# Antibody swaps against a CsbD-like protein

The target is a CsbD-like domain-containing protein from Chloroflexota, possibly one domain of it.

Target sequence: MDPTKDILQGKWPELKGQVQQKWGKLTDEDIARLSGKAEEFANLLQQRYRYGRVEADMEIRNWLRHPGKERAKA

The binder starts as this antibody Fv: VH: QVQLVQSGAEVKKPGASVKVSCKVSGYTFDGYFIHWVRQAPGKGLEWMGGFFLGFDKAIYAQKFQGRVTMTEDTSTDTAYMELSSLRSEDTAVYYCATRVLGPEGGPTLVPWGQGTLVTVSS VL: QSVVTQPPSVSAAPGQKVTISCSGSSSNIGRGYVSWYQQLPGTAPKLLIYDDNKRPSGIPDRFSGSKSGTSATLGITGLQTGDEADYYCGTLDRTYDGFVFGGGTKLTVL

Folding the sequences together gives this model.
Amino acid sequence: MDPTKDILQGKWPELKGQVQQKWGKLTDEDIARLSGKAEEFANLLQQRYRYGRVEADMEIRNWLRHPGKERAKA
Amino acid sequence: QVQLVQSGAEVKKPGASVKVSCKVSGYTFDGYFIHWVRQAPGKGLEWMGGFFLGFDKAIYAQKFQGRVTMTEDTSTDTAYMELSSLRSEDTAVYYCATRVLGPEGGPTLVPWGQGTLVTVSS
Amino acid sequence: QSVVTQPPSVSAAPGQKVTISCSGSSSNIGRGYVSWYQQLPGTAPKLLIYDDNKRPSGIPDRFSGSKSGTSATLGITGLQTGDEADYYCGTLDRTYDGFVFGGGTKLTVL
């Protein structure tokens, strides 16, 4: 069982606003189409950010563990 | 800033195993993906795989599948790469590197550890 | 034999410009972001370019990156003897969800 998927679905209205701050390439339309399902979100990240599938899944899981935290600079 | 400090050089015989460590320090929250990359003398960089710290999840390059194991010790923020059934052609410098996503979202390898020389000889 | 290829070597005089190519396929360069790494003799690789064409802080603007189709290019202008190094491109390969490096290019500044 992956409790991070339950968190995403359960808290989607609250988390939705943070998504665009972290992933600025996602448009308002992109985000409006998301229902809080991790698979949909991973597919969108693959499309807009050219992630691999495992990479997209792990980025979402990591974000849900540490929402709002900034990544190390390039 | 994040730093990666690797274990020291090793000399091994063919058929043995080696386990290289990579301690992550200077930045305390996780989210790291640790790449393992090796470079034989005079040769290019070869990606071996990587490990998601905190998730116990590895991705192995197909060439190394079956011989490589990547693990972590979360209590010490240390990643490990173990390569078994060593041959002379496994003589290389082994690097760890973190993955950072750029503003466009592409993966990068920065920073890099200092490298660990593994020499396989009889 | 990398699935992403680079010329084995290039050379140019100090002050001149050189380009280094990185050729792949639709499963890697064609769909992924390209990064470039400089490796000075005896040192670990260093990130030079990310996201096809972005420079991290501290990298001078005489280093540039570009991509077209399944090929990427690193450009270096105003060559200095300190630019002698090996240069690698890298990208995600979508078929295997894994990272791949180009074969590397040795730059000699003559």

The site combines a helical face, including V54, M58, N62 and R65, with loops around K25, R50 and A72. Binder residues carry VH or VL, numbered sequentially along each chain; unprefixed residues are the target's. Every structure and binding effect here is computed, not measured. Each round is compared with the incumbent, the best design so far.

## Round 1: VH Y27V + VH D30S

Q: What follows from shrinking two CDR-H1 side chains?

A: Predicted binding is about unchanged. Valine gives up the tyrosine's contact with A72, while serine replaces a salt bridge to R65 with a hydrogen bond, which may be an adequate substitute. The starting design stays.

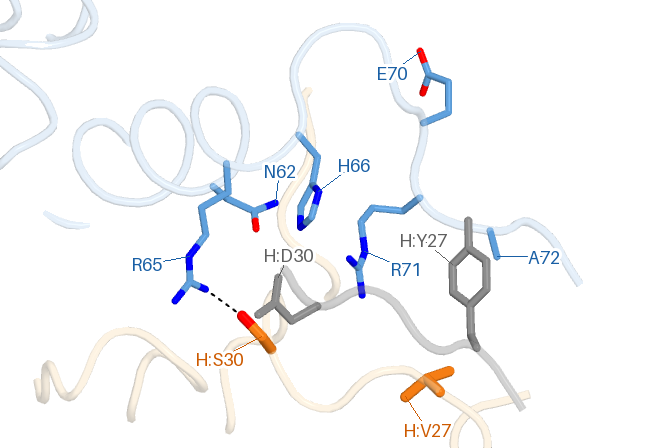
VH D30S and VH Y27V near R65 and A72, with old side chains gray, new ones orange and target residues blue. Only one of the repeated predictions is pictured each time, with dashes for its possible hydrogen bonds; a bond that most other predictions lack is treated as absent in the text.

## Round 2: VH Y27W + VH G105Y

Q: What about larger aromatics in CDR-H1 and CDR-H3?

A: The model sees little difference, and neither is kept. Tryptophan leaves A72 and only grazes K73 and A74. VH G105 brushed Y49 and Y51, but tyrosine finds no lasting partner, so the added bulk seems unused.

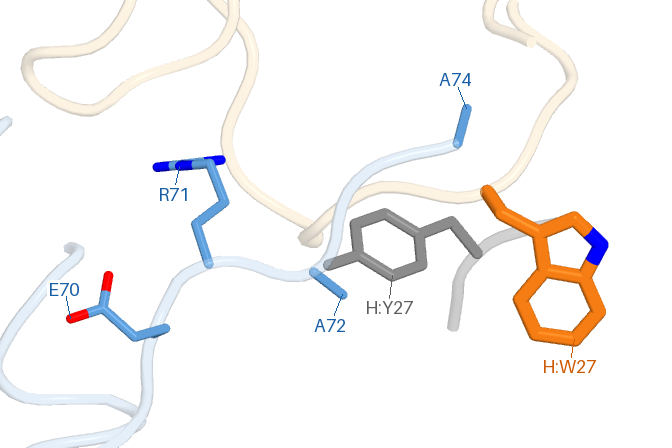
VH Y27W beside R71, A72 and A74.

## Round 3: VH Y27F + VL Y33V

Q: How does replacing tyrosines in CDR-H1 and CDR-L1 play out?

A: Predicted affinity holds level, so the incumbent remains. Phenylalanine loses A72, further suggesting that this contact is dispensable. Valine still leans on R50 but cannot supply the tyrosine's hydrogen bond to K25.

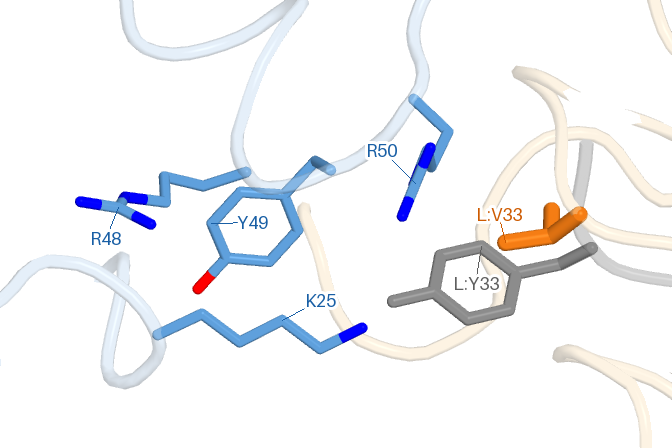
VL Y33V with K25, R48, Y49 and R50.

## Round 4: VH G105S + VL R31A

Q: Suppose CDR-H3 gains a serine and CDR-L1 loses an arginine?

A: This pair is predicted to bind more tightly and becomes the incumbent. The contacts hardly explain it: serine has no steady partner, and alanine skims R50 as arginine did. Elsewhere, VL L92 gains G52 and VH D30 loses its R65 salt bridge. Removing positive charge near R50 might help.

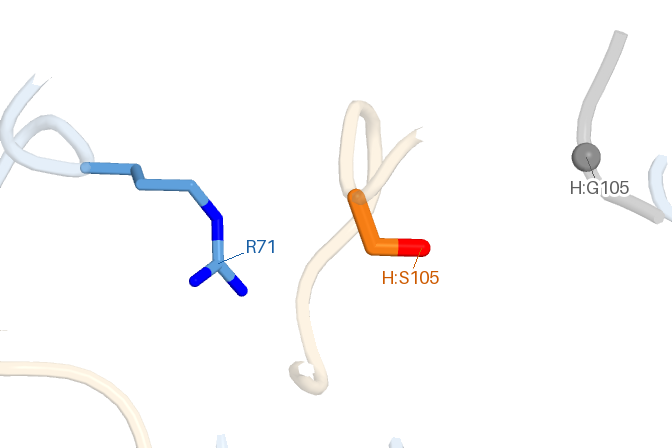
VH G105S near R71, with the old binder overlaid on the new pose.

## Round 5: VH I59L + VL G32S

Q: What do two modest changes in CDR-H2 and CDR-L1 do?

A: The design is predicted to bind more weakly and is dropped. Isoleucine sat against V54, whereas the differently branched leucine scarcely reaches it. Serine, like glycine, only brushes R50, but VL Y33 loses Y49 and VL L92 loses G52. Either swap could be responsible.

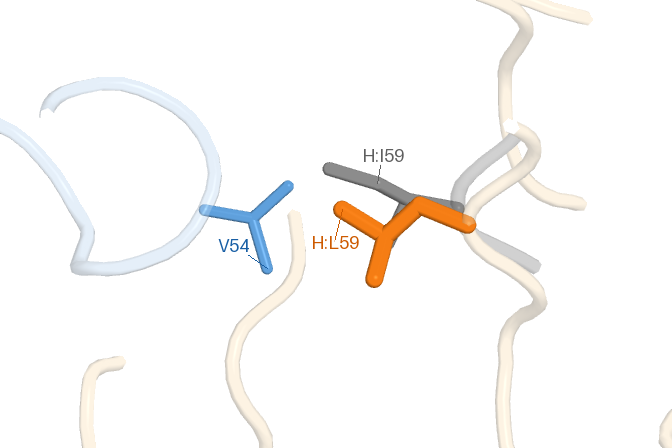
VH I59L next to V54.

## Round 6: VH G31S + VH P103M

Q: What if a CDR-H1 glycine and a CDR-H3 proline are replaced?

A: Tighter binding is predicted, and both swaps carry forward. Serine hydrogen-bonds to N62, which glycine merely grazed. Proline lay against K22 and W23; methionine instead meets A74 and bonds to R71 through its backbone. VH G102 and VH E104 gain backbone pairing with A72, although VH R99 loses its salt bridges. Removing proline's ring may free the loop to follow the target's tail.

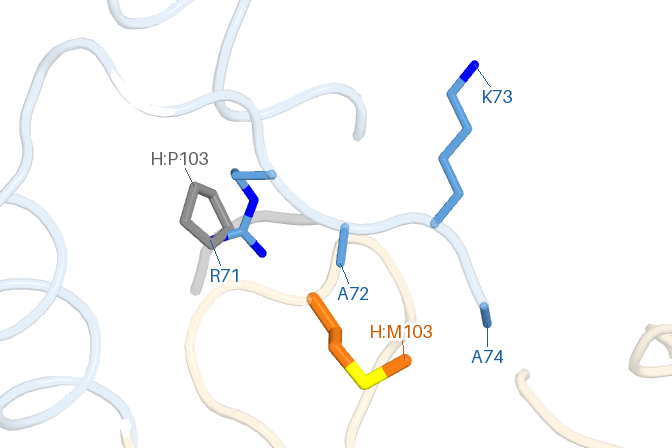
VH P103M with R71 through A74, the old binder overlaid on the new pose.

## Round 7: VH R99W + VL Y33R

Q: Can CDR-H3 and CDR-L1 exchange charged and aromatic roles?

A: The pair is predicted to bind much more weakly and is discarded. Tryptophan rests on E55, which VH R99 barely reached. VL Y33 lay across K25, Y49 and R50; its arginine replacement contacts R50 and Y51 and forms a salt bridge with E55. The pose shifts and VH D30 loses its K69 salt bridge, so the new contacts may cost the wider fit.

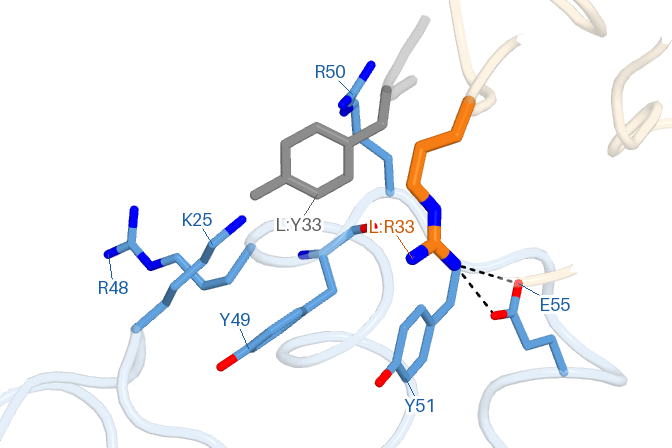
VL Y33R among K25, Y49, R50, Y51 and E55.

## Round 8: VH G106S + VL Y50T

Q: How do a CDR-H3 serine and a smaller VL framework residue fare?

A: Predicted binding is far weaker, and the incumbent stands. Glycine brushed K25 and Y49, serine only Y49. Threonine loses the tyrosine's contact with A74, and CDR-H3 backbone bonds to R71 and A72 disappear. The ring may help hold the tail in place.

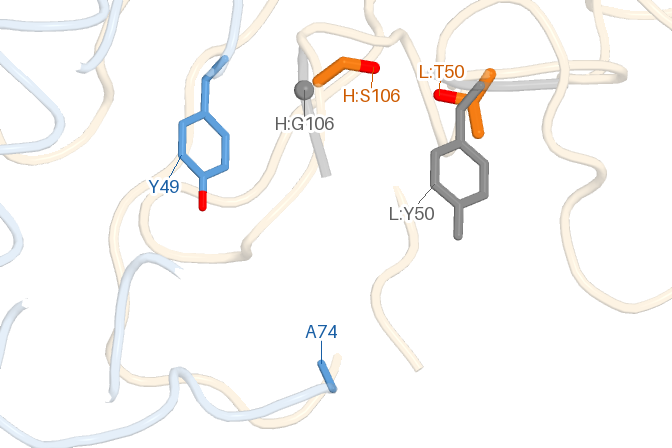
VH G106S and VL Y50T with Y49 and A74.

## Round 9: VH D30L + VL R94F

Q: What happens when charges in CDR-H1 and CDR-L3 turn hydrophobic?

A: Modelled binding barely moves, and neither swap stays. Leucine forfeits the K69 salt bridge. Phenylalanine trades arginine's bonds to the Q46 and Y51 backbone for packing against R50 and Y51. VH R99 regains salt bridges to E55 and E59, so gains and losses may cancel.

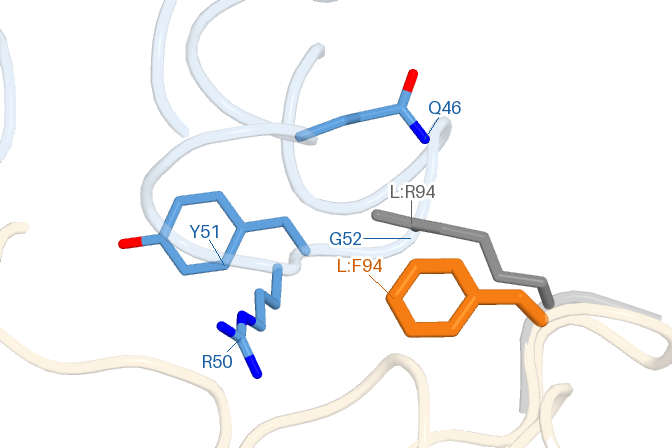
VL R94F with Q46, R50, Y51 and G52.

## Round 10: VH G102P + VL Y33W

Q: And a proline in CDR-H3, with a larger ring in CDR-L1?

A: This design is predicted to bind far more weakly and is set aside. Glycine's backbone bonds to E59 and A72 vanish, plausibly because proline lacks an amide hydrogen and restricts the loop. Tryptophan keeps Y49 and R50 but loses K25 and the bond to the R48 backbone.

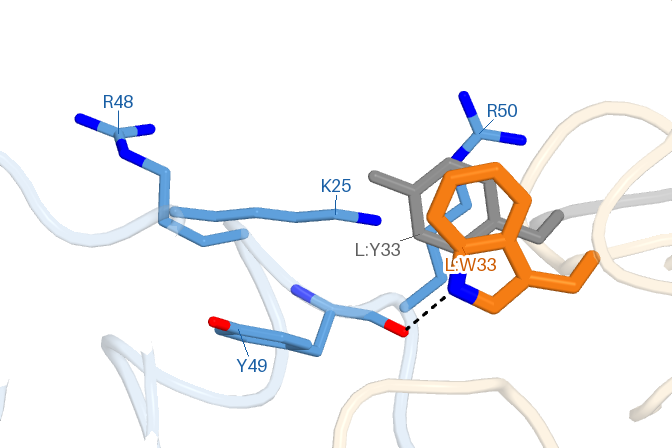
VL Y33W with K25, R48, Y49 and R50.

## Round 11: VH F55T + VL Y50V

Q: What comes of smaller residues in CDR-H2 and the VL framework?

A: Much weaker binding is expected, leaving the incumbent in place. Phenylalanine spanned M58, R61, N62 and R65; threonine reaches only M58. Valine loses A74, as threonine did there in round 8. Both rings probably supply useful surface, though their effects cannot be separated.

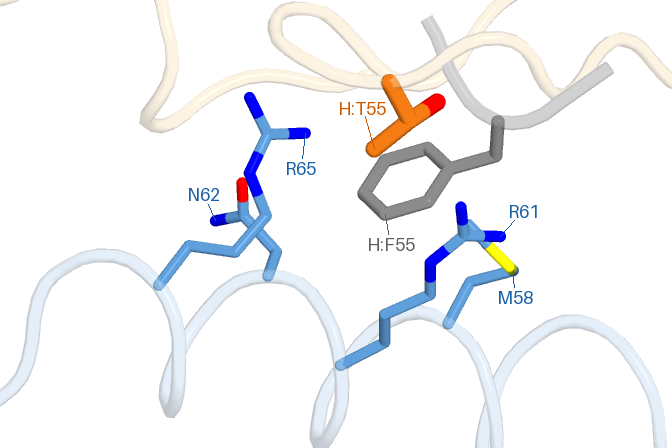
VH F55T facing M58, R61, N62 and R65.

## Round 12: VH S31R + VL G32K

Q: How are long, positive side chains received in CDR-H1 and CDR-L1?

A: They are predicted to bind far more weakly and are not kept. Arginine loses serine's N62 hydrogen bond, just grazing N62, H66 and R71. Lysine replaces glycine's backbone bond to R50 with packing there and a bond to the Y51 backbone. CDR-H3 loses its tail bonds to R71 and A72. Crowding or repulsion near the target's arginines could be the cause.

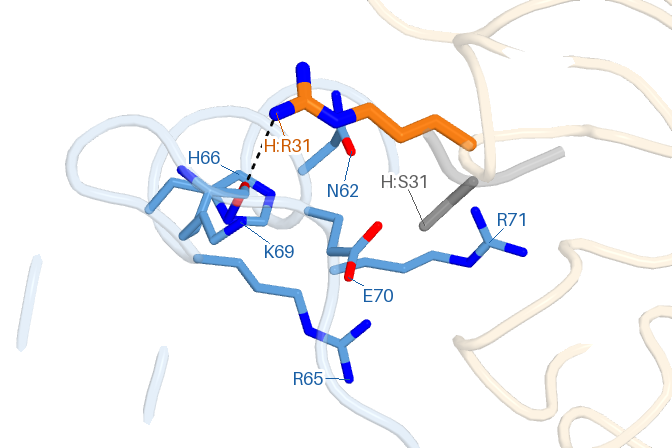
VH S31R near N62, R65, H66 and R71.

## Round 13: VH M103E + VL Y33G

Q: What about an acid in CDR-H3 and a glycine in CDR-L1?

A: The prediction is weaker binding, so the incumbent holds. Glutamate abandons R71 and A74, only skimming G24, K25 and Y49. Glycine retains just a trace of the tyrosine's R50 contact. The pose shifts, perhaps because two anchors go together.

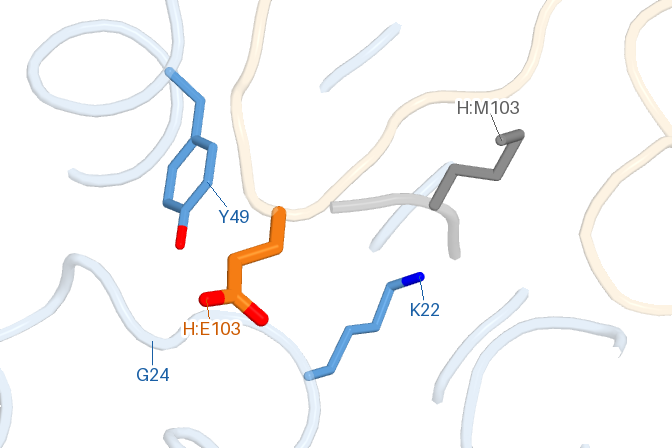
VH M103E near K22, G24 and Y49, with the old binder overlaid on the new pose.

## Round 14: VH G102A + VL D51I

Q: What results from a methyl in CDR-H3 and an isoleucine in CDR-L2?

A: The pair is predicted to bind more weakly and goes no further. Alanine, like proline, loses the backbone bonds to E59 and A72, suggesting this spot needs glycine's small size or flexibility. Isoleucine removes a salt bridge to K25, and the pose moves.

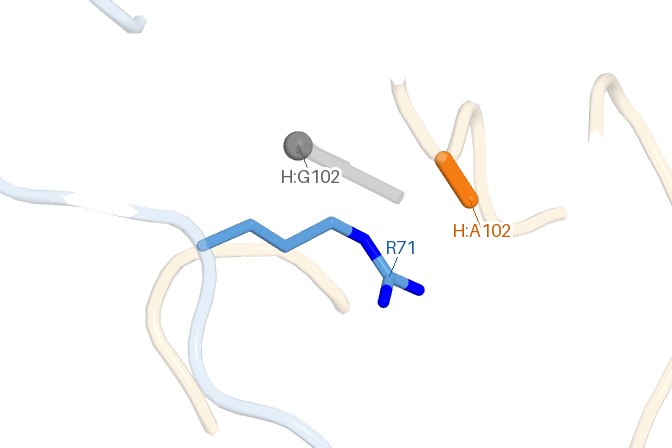
VH G102A near R71, with the old binder overlaid on the new pose.

## Round 15: VH G54E + VL R94H

Q: Where does a CDR-H2 glutamate with a CDR-L3 histidine lead?

A: This design is predicted to bind more tightly and takes over as incumbent. Glutamate turns glycine's backbone bond to R65 into a salt bridge. Histidine gives up arginine's bonds to Q46 and Y51, instead resting on R50 and bonding to its backbone. Both swaps make the binder less positive, which may suit these basic patches.

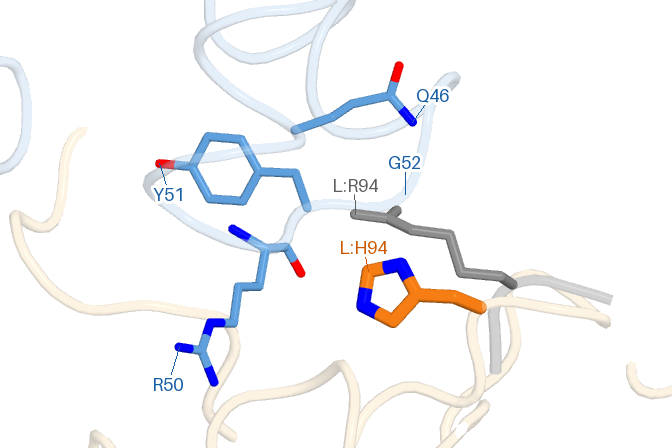
VL R94H with Q46, R50, Y51 and G52.

## What the target wants

The best design carries VH G31S + G54E + P103M + G105S and VL R31A + R94H. It is predicted to bind much more tightly than the start, with a confidently modelled interface.

Final sequence: VH: QVQLVQSGAEVKKPGASVKVSCKVSGYTFDSYFIHWVRQAPGKGLEWMGGFFLEFDKAIYAQKFQGRVTMTEDTSTDTAYMELSSLRSEDTAVYYCATRVLGMESGPTLVPWGQGTLVTVSS VL: QSVVTQPPSVSAAPGQKVTISCSGSSSNIGAGYVSWYQQLPGTAPKLLIYDDNKRPSGIPDRFSGSKSGTSATLGITGLQTGDEADYYCGTLDHTYDGFVFGGGTKLTVL

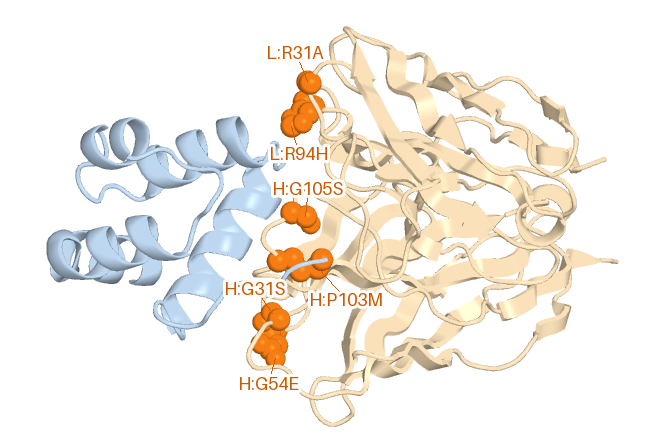
The final complex, with the target pale blue, the binder pale orange and changed side chains as orange spheres.

Because every swap came paired, individual preferences remain inferences. On the helix, the predictions favor hydrophobic cover over V54 and M58 from VH F52, VH F55, VH I59 and VH L101, small polar VH S31 beside N62, and acidic VH E54 facing R65.

At the tail, they favor VH G102, VH M103 and VH E104 making backbone bonds with R71 and A72, and aromatic VL Y50 against A74. Around K25 and R50, they favor small VL G32, acidic VL D51, and rings at VL Y33 and VL H94, although valine at VL 33 was tolerated early on.

The predictions discourage replacing VH G102, shrinking VH F55 or VL Y50, and adding long positive side chains beside the target's arginines.